User: A loop lysine, flanked by a glutamate and a leucine, marks this site on methionine–tRNA ligase from Patescibacteria. An antibody Fv is modelled against it.

Target: MISYEDFKKVDLKTATIEKAEAVEGSEKLVRLEINVGSEKRQIVAGVIKNYPPETLTGKQIIIVANLEPKKLMGLESQGMLLAVDSPDGPILLTPDKKVEDGAIIK

Starting Fv: VH: EVQLQQSGAELVRPGALVKLSCKASGFSVIELPIHWVKQRPEQGLEWIGWIFLRKGRIIYDPRFRGKASITADTSSNTAYLQLSSLTSEDAAVYYCATDNYNSPISMAYWGQGTTLTVSA VL: DIQMTQSPSSLFASLGGKVTITCKASQDVEREVAWFQHKPGKGPRLLIHYGSFLVPGIPSRFSGSGSGRDYSFSISNLEPEDIATYYCLQSLGYITFGGGTKLEIK

Predicted starting complex, target first:
Amino acid sequence: MISYEDFKKVDLKTATIEKAEAVEGSEKLVRLEINVGSEKRQIVAGVIKNYPPETLTGKQIIIVANLEPKKLMGLESQGMLLAVDSPDGPILLTPDKKVEDGAIIK
Amino acid sequence: EVQLQQSGAELVRPGALVKLSCKASGFSVIELPIHWVKQRPEQGLEWIGWIFLRKGRIIYDPRFRGKASITADTSSNTAYLQLSSLTSEDAAVYYCATDNYNSPISMAYWGQGTTLTVSA
Amino acid sequence: DIQMTQSPSSLFASLGGKVTITCKASQDVEREVAWFQHKPGKGPRLLIHYGSFLVPGIPSRFSGSGSGRDYSFSISNLEPEDIATYYCLQSLGYITFGGGTKLEIK
Repeated sequence: MISYEDFKKVDLKTATIEKAEAVEGSEKLVRLEINVGSEKRQIVAGVIKNYPPETLTGKQIIIVANLEPKKLMGLESQGMLLAVDSPDGPILLTPDKKVEDGAIIK
Repeated sequence: EVQLQQSGAELVRPGALVKLSCKASGFSVIELPIHWVKQRPEQGLEWIGWIFLRKGRIIYDPRFRGKASITADTSSNTAYLQLSSLTSEDAAVYYCATDNYNSPISMAYWGQGTTLTVSA
Repeated sequence: DIQMTQSPSSLFASLGGKVTITCKASQDVEREVAWFQHKPGKGPRLLIHYGSFLVPGIPSRFSGSGSGRDYSFSISNLEPEDIATYYCLQSLGYITFGGGTKLEIK
């Protein structure tokens, strides 16, 4: 079990995908430019099977905003989107209704 | 039912060229990628590349550029691996493989392998 | 290229026992890891995909786990038919294989 104080360490925010493109050398990764309200970021995510890049622009997602950046296929990923981990590939978590970018999730 | 049937064993001379085949059944070679994999006894498995006609793409591992050429013929439903300028390093078993049709499962189905021997 | 470091290179085990094989990727591969069984004279047989999902028709005594760079594969209740070489593979980038693990059973 974790405490509420432990949960509060995870900075969850909404974001809108502004641009999406396939990553060269991978049949799995998409490079995303996202708007988190106060800033814009790049996220690299393995969602292409269920989400061809052309279907992603304008979609809202939920991210962990305070993860250490990591590189995937030489591209910096500045956070992590939330998705259901399914055998048919990742399924994105999205707000049920349209919200502002950078909204706090609790 | 997805199946891949590979051509028979080959014995070739150094410097020669060989073309190996991989006939698909249960799917069209247009619909799924066809991968090629090399296995030498002490070296394990090495991915050579794949052809995915639906996406119009052929991709090679950099180590096999200039050595391997992957093609496919839709009328015969067959993929091919051509190896040029053969040396003893090319003597291996070569496999073709393809993905699952409706799931994100890479290299789910494999052919039986083709043994290539390069005589000195 | 993403390297897959597989260990051990060989194993001796008893019937009915359990073995575990590991693979470490040179970078995060986002669970795009599969495990294969290979017997002489036959093509490799896929057992586990996406790190932990058992392929339909494969006995449940085979299992996989892991995330990021670190992946494990286990066989419990070992049977004589499990004598084979086992490989991990990553498919996030250009496909690469671990060096293999030769399993012998007494």

How should I read the results?

Advisor: All structures and binding effects are computed, with no experimental measurements behind them. H: and L: mark the heavy and light chains, numbered sequentially; unprefixed residues belong to the target. Each design is compared with the baseline, the best so far.

User: What do L:F53->V in CDR-L2 and L:L92->M in CDR-L3 do?

Advisor: Predicted affinity falls sharply. Originally, L:F53 rests against S86 and P87, while L:L92 touches L29 and hydrogen-bonds to S26 through its backbone. The mutant cannot be placed reliably, so its contacts are unknown.

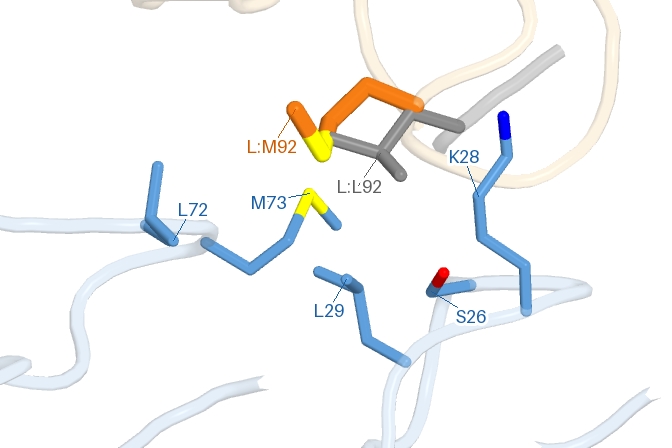
L:L92->M near S26, K28 and L29, with the old side chain gray, the new one orange and target residues blue. Throughout, dashed lines are the polar contacts of just the one model drawn; the text follows the consensus of the predictions, so the two can differ.

User: And L:S91->R with L:Y94->F, both in CDR-L3?

Advisor: The design is far inferior by the score. L:S91 normally hydrogen-bonds to K28, that loop lysine, and L:Y94 lies against G25. No dependable pose emerges, though arginine beside lysine could plausibly cause repulsion.

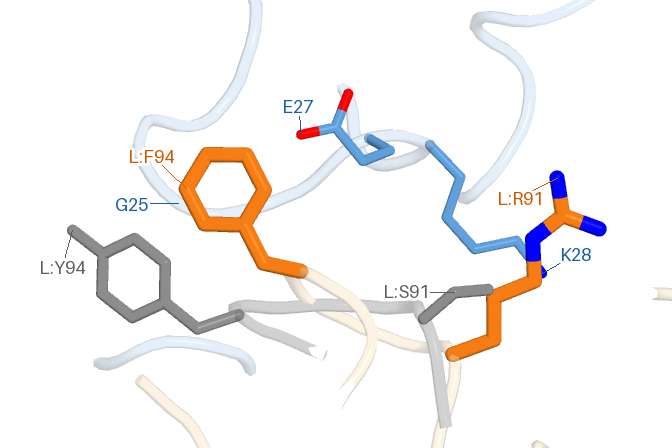
L:S91->R and L:Y94->F with G25, E27 and K28.

User: What about H:K55->Y in CDR-H2 with L:E30->Q in CDR-L1?

Advisor: Predicted binding is reduced. Neutral replacements cannot keep the salt bridges from H:K55 to E27 and L:E30 to K70. That may explain the loss, but the new pose is uncertain.

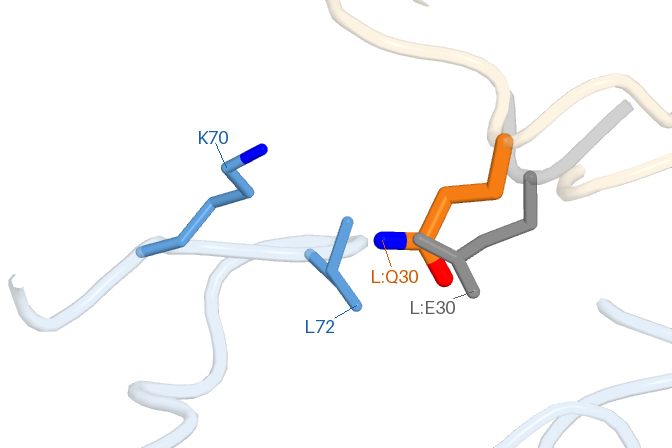
L:E30->Q beside K70 and L72.

User: How does H:M107->L in CDR-H3 fare with L:E32->Y in CDR-L1?

Advisor: Predicted affinity rises greatly, and both mutations enter the baseline. L:E32 forms a salt bridge with K28; tyrosine instead lies against K28 and G46 and hydrogen-bonds to the G46 backbone. Its ring offers a broad surface and its hydroxyl a polar anchor. Neither residue at H:107 makes steady contact, so tyrosine is the likelier contributor, although the pair is not separated.

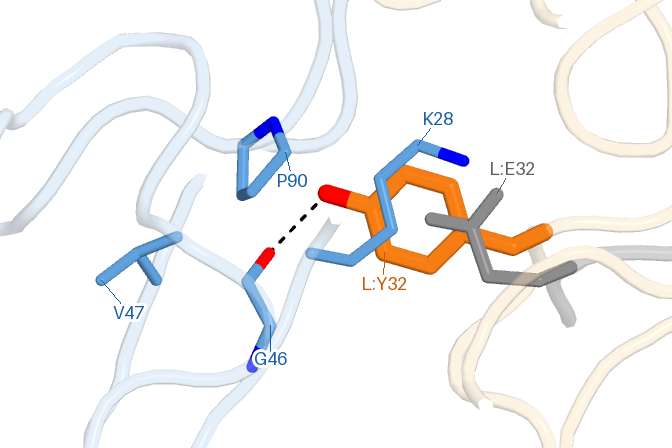
L:E32->Y among K28, G46, V47 and P90.

User: What happens with H:H35->S in CDR-H1 and L:S91->D?

Advisor: They are predicted to stabilize the complex, and both are kept. At L:91, a hydrogen bond to K28 becomes a salt bridge, while the backbone hydrogen bond persists. H:35 loses a marginal contact with E27, and a close approach between the like charges of H:D99 and E27 disappears. Either mutation could contribute.

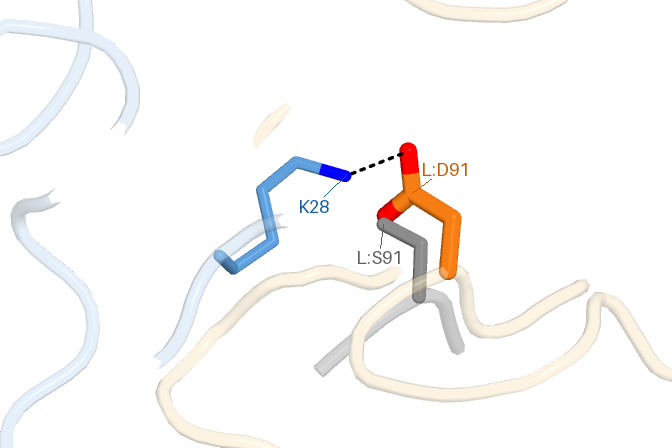
L:S91->D beside K28.

User: Next, H:P104->Y in CDR-H3 with L:G93->Q in CDR-L3?

Advisor: The pair is predicted to be very harmful. H:P104 sits against K49 and D88; tyrosine keeps K49 and reaches K28, I48 and the E27 backbone. Glutamine packs against L72 and bonds to the M73 backbone, where glycine hardly makes contact. However, L:Q27 loses its M73 bond, and L:D28 and L:E30 leave L72. The added bulk may displace useful contacts.

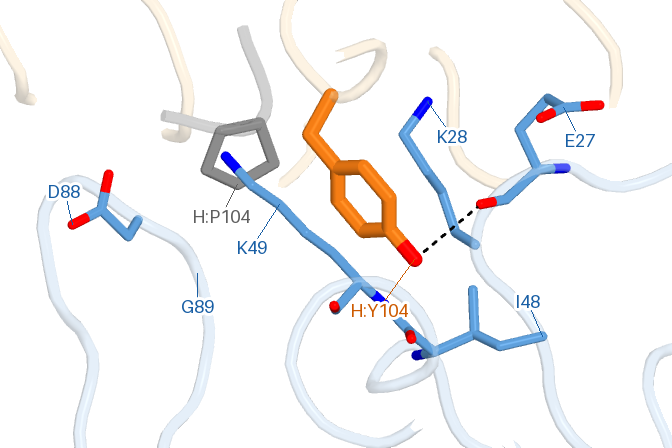
H:P104->Y among E27, K28, I48, K49 and D88.

User: What follows from H:R57->H in CDR-H2 and L:Y50->R in CDR-L2?

Advisor: The design is inferior by the score. Histidine gives up the H:R57 salt bridge to E27, although H:K55 forms one. L:Y50 hydrogen-bonds to D85 and covers D85, G89 and P90; arginine gains a D85 salt bridge but packs only against P90. Charge may be poor compensation for the ring.

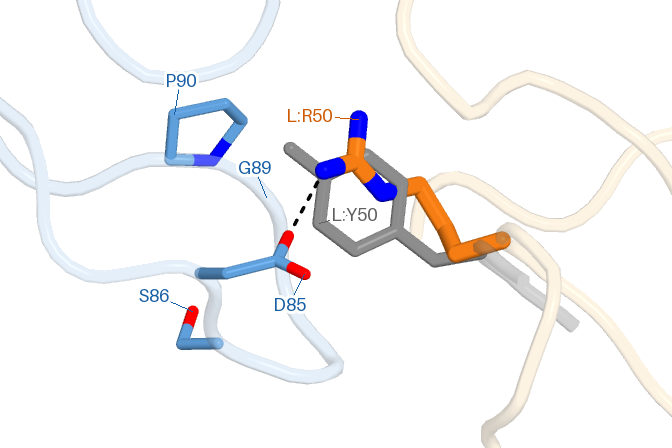
L:Y50->R with D85, G89 and P90.

User: And L:D28->R in CDR-L1 with L:F53->L?

Advisor: Predicted binding is greatly reduced. L:D28 pairs with K70 and touches L72, whereas arginine brings positive charge near K70 and rests on M80. Leucine only grazes P87, losing phenylalanine's coverage of D85 through P87. The pose shifts, perhaps through both repulsion and lost packing.

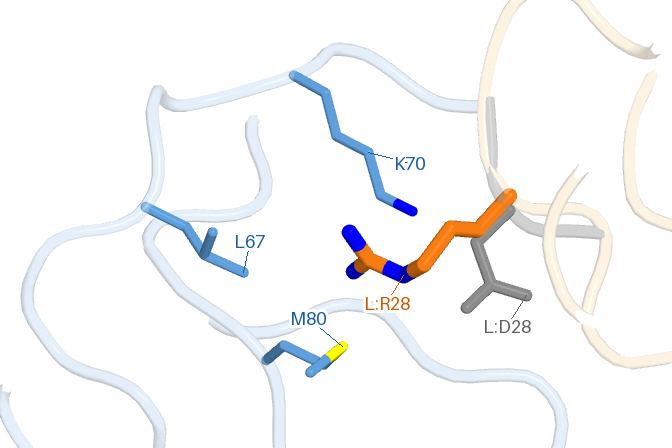
L:D28->R near L67, K70 and M80, with the old binder laid onto the new pose.

User: How about H:S103->K in CDR-H3 with L:Y32->D?

Advisor: Predicted affinity falls steeply. H:103 only brushes D88 either way. Aspartate forms a salt bridge with K28 but lacks tyrosine's G46 contacts, and L:D91 loses its backbone bond to K28. This suggests that reaching G46 matters more than another charge pair.

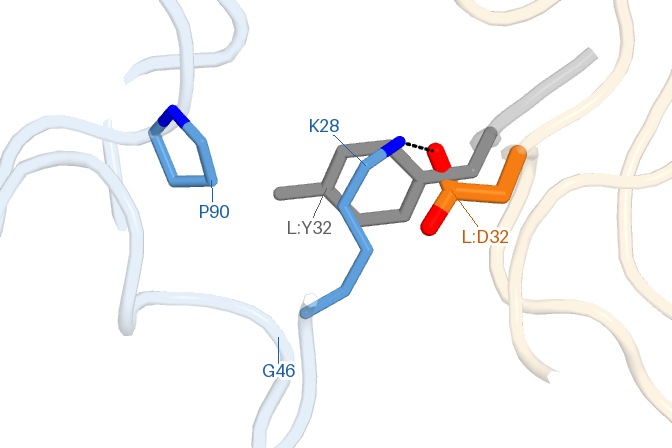
L:Y32->D with K28, G46 and P90.

User: What do H:S103->N and L:Y50->N give?

Advisor: They are predicted to destabilize the complex severely. H:103 remains marginal at D88. At L:50, asparagine keeps none of tyrosine's contacts with D85, G89 and P90, probably because it is too short.

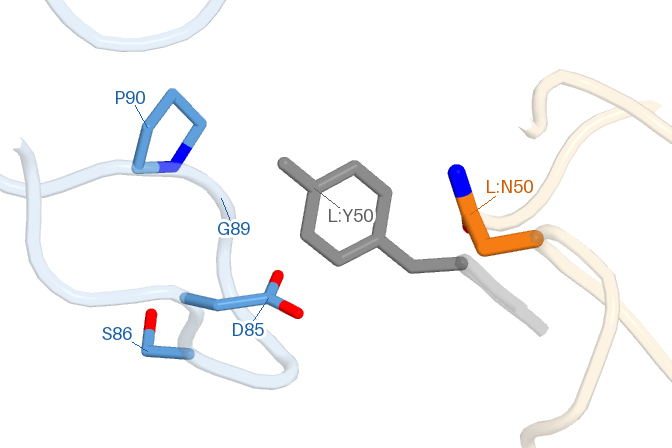
L:Y50->N with D85, G89 and P90.

User: And H:N102->S in CDR-H3 with L:F53->Y?

Advisor: Predicted binding is reduced. H:102 loses a faint D88 contact. Tyrosine preserves phenylalanine's packing and adds hydrogen bonds to the D85 and S86 backbones, but L:Y50 loses its hold on D85. The two tyrosines may compete.

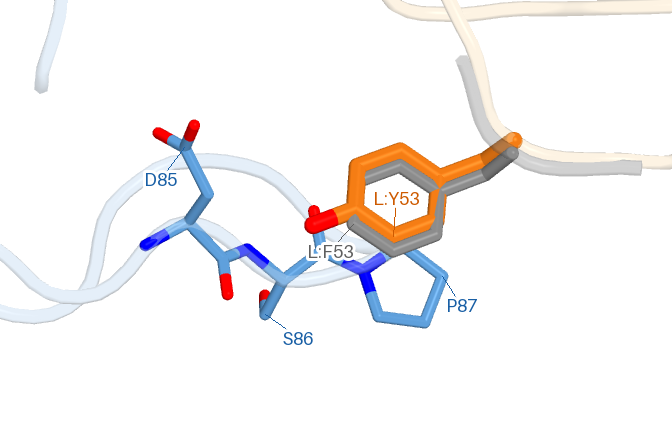
L:F53->Y beside D85, S86 and P87.

User: What about L:Y32->E with L:G93->A?

Advisor: This design is far inferior by the score. Alanine settles against M73, which glycine scarcely reaches. Glutamate restores the original K28 salt bridge but sacrifices the G46 contacts, echoing aspartate at this position.

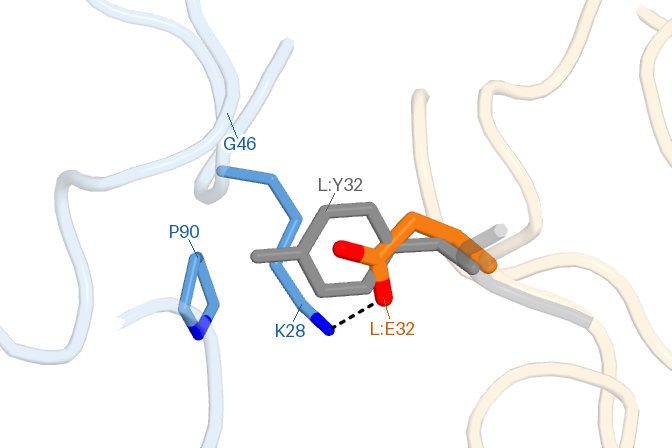
L:Y32->E with K28, G46 and P90.

User: How do L:R31->E in CDR-L1 and L:Y50->R fare?

Advisor: Predicted affinity falls a long way. The L:R31 salt bridge to D85 gives way to two neighboring negative charges. Arginine at L:50 pairs with D85 but loses tyrosine's packing, so relocating the positive charge apparently does not compensate.

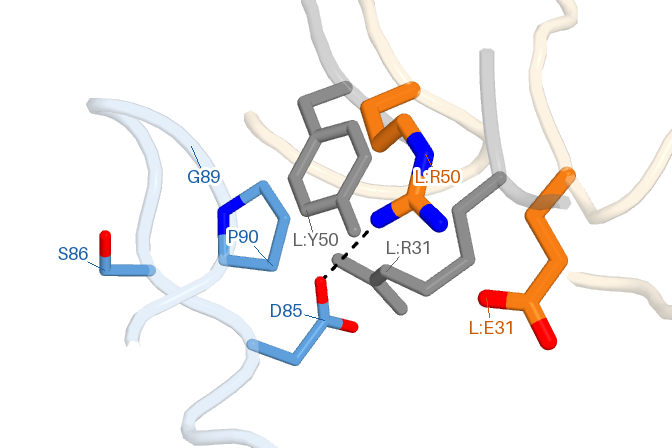
L:R31->E and L:Y50->R around D85, G89 and P90.

User: And L:E30->L with L:Y32->D?

Advisor: The combination is predicted to be strongly harmful. Leucine keeps L:E30's contact with L72 but cannot pair with K70. Aspartate again trades the G46 contacts for a K28 salt bridge. Both losses may count.

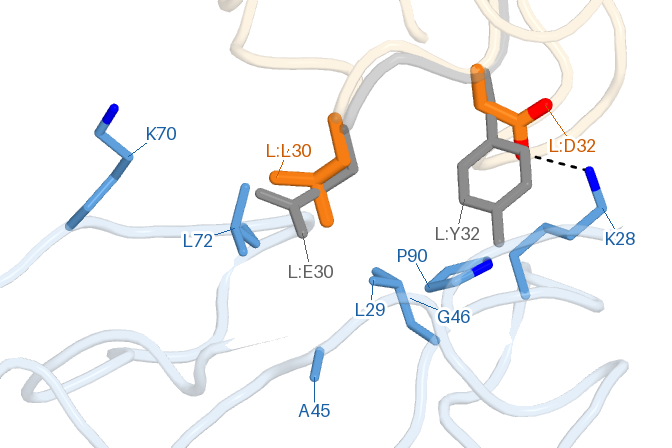
L:E30->L and L:Y32->D with K28, G46, K70 and L72.

User: What happens with L:G93->A and L:I95->Y in CDR-L3?

Advisor: Predicted binding is improved, and both mutations join the baseline. Alanine's methyl group rests against M73 as L:L92 leaves it. H:K55 gains a salt bridge to E27, and L:Y94 meets G25. Neither residue at L:95 touches the target steadily, so contacts do not explain its role. Alanine's presence here also points to L:Y32->E as the likely problem in their earlier pairing.

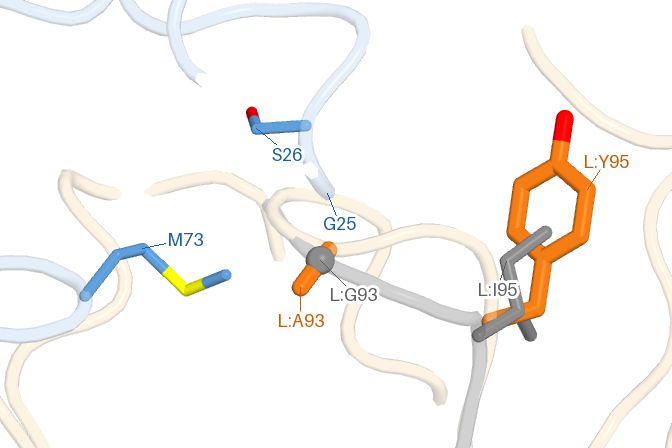
L:G93->A and L:I95->Y with G25, S26 and M73.

User: Which design is best overall?

Advisor: This last one, far superior to the start by the score and with a confidently modelled interface. It carries H:H35->S, H:M107->L, L:E32->Y, L:S91->D, L:G93->A and L:I95->Y.

Final Fv: VH: EVQLQQSGAELVRPGALVKLSCKASGFSVIELPISWVKQRPEQGLEWIGWIFLRKGRIIYDPRFRGKASITADTSSNTAYLQLSSLTSEDAAVYYCATDNYNSPISLAYWGQGTTLTVSA VL: DIQMTQSPSSLFASLGGKVTITCKASQDVERYVAWFQHKPGKGPRLLIHYGSFLVPGIPSRFSGSGSGRDYSFSISNLEPEDIATYYCLQDLAYYTFGGGTKLEIK

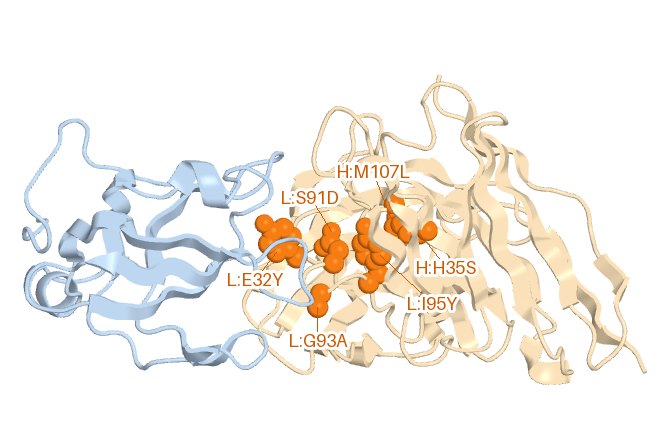
The final complex, with the target pale blue, the binder pale orange and side chains that differ from the start as orange spheres.

User: So what does this target want from a binder?

Advisor: With the caveat that every mutation comes paired, the predictions favor matched charges alongside aromatic packing. Around K28, they prefer aspartate at L:91 and tyrosine at L:32, reaching G46. Acidic L:D28 and L:E30 meet K70, while basic H:K55 and H:R57 meet E27, and L:R31 meets D85. L:Y50 and L:F53 cover the stretch from D85 to P90, and compact H:P104 and L:A93 suit K49 and M73 respectively.

They disfavor reversing or neutralizing those charges, replacing the rings with smaller or charged side chains, adding a hydroxyl at L:53, and placing bulk at H:104 and L:93. A new salt bridge or hydrogen bond is not favored in itself when it costs existing contacts.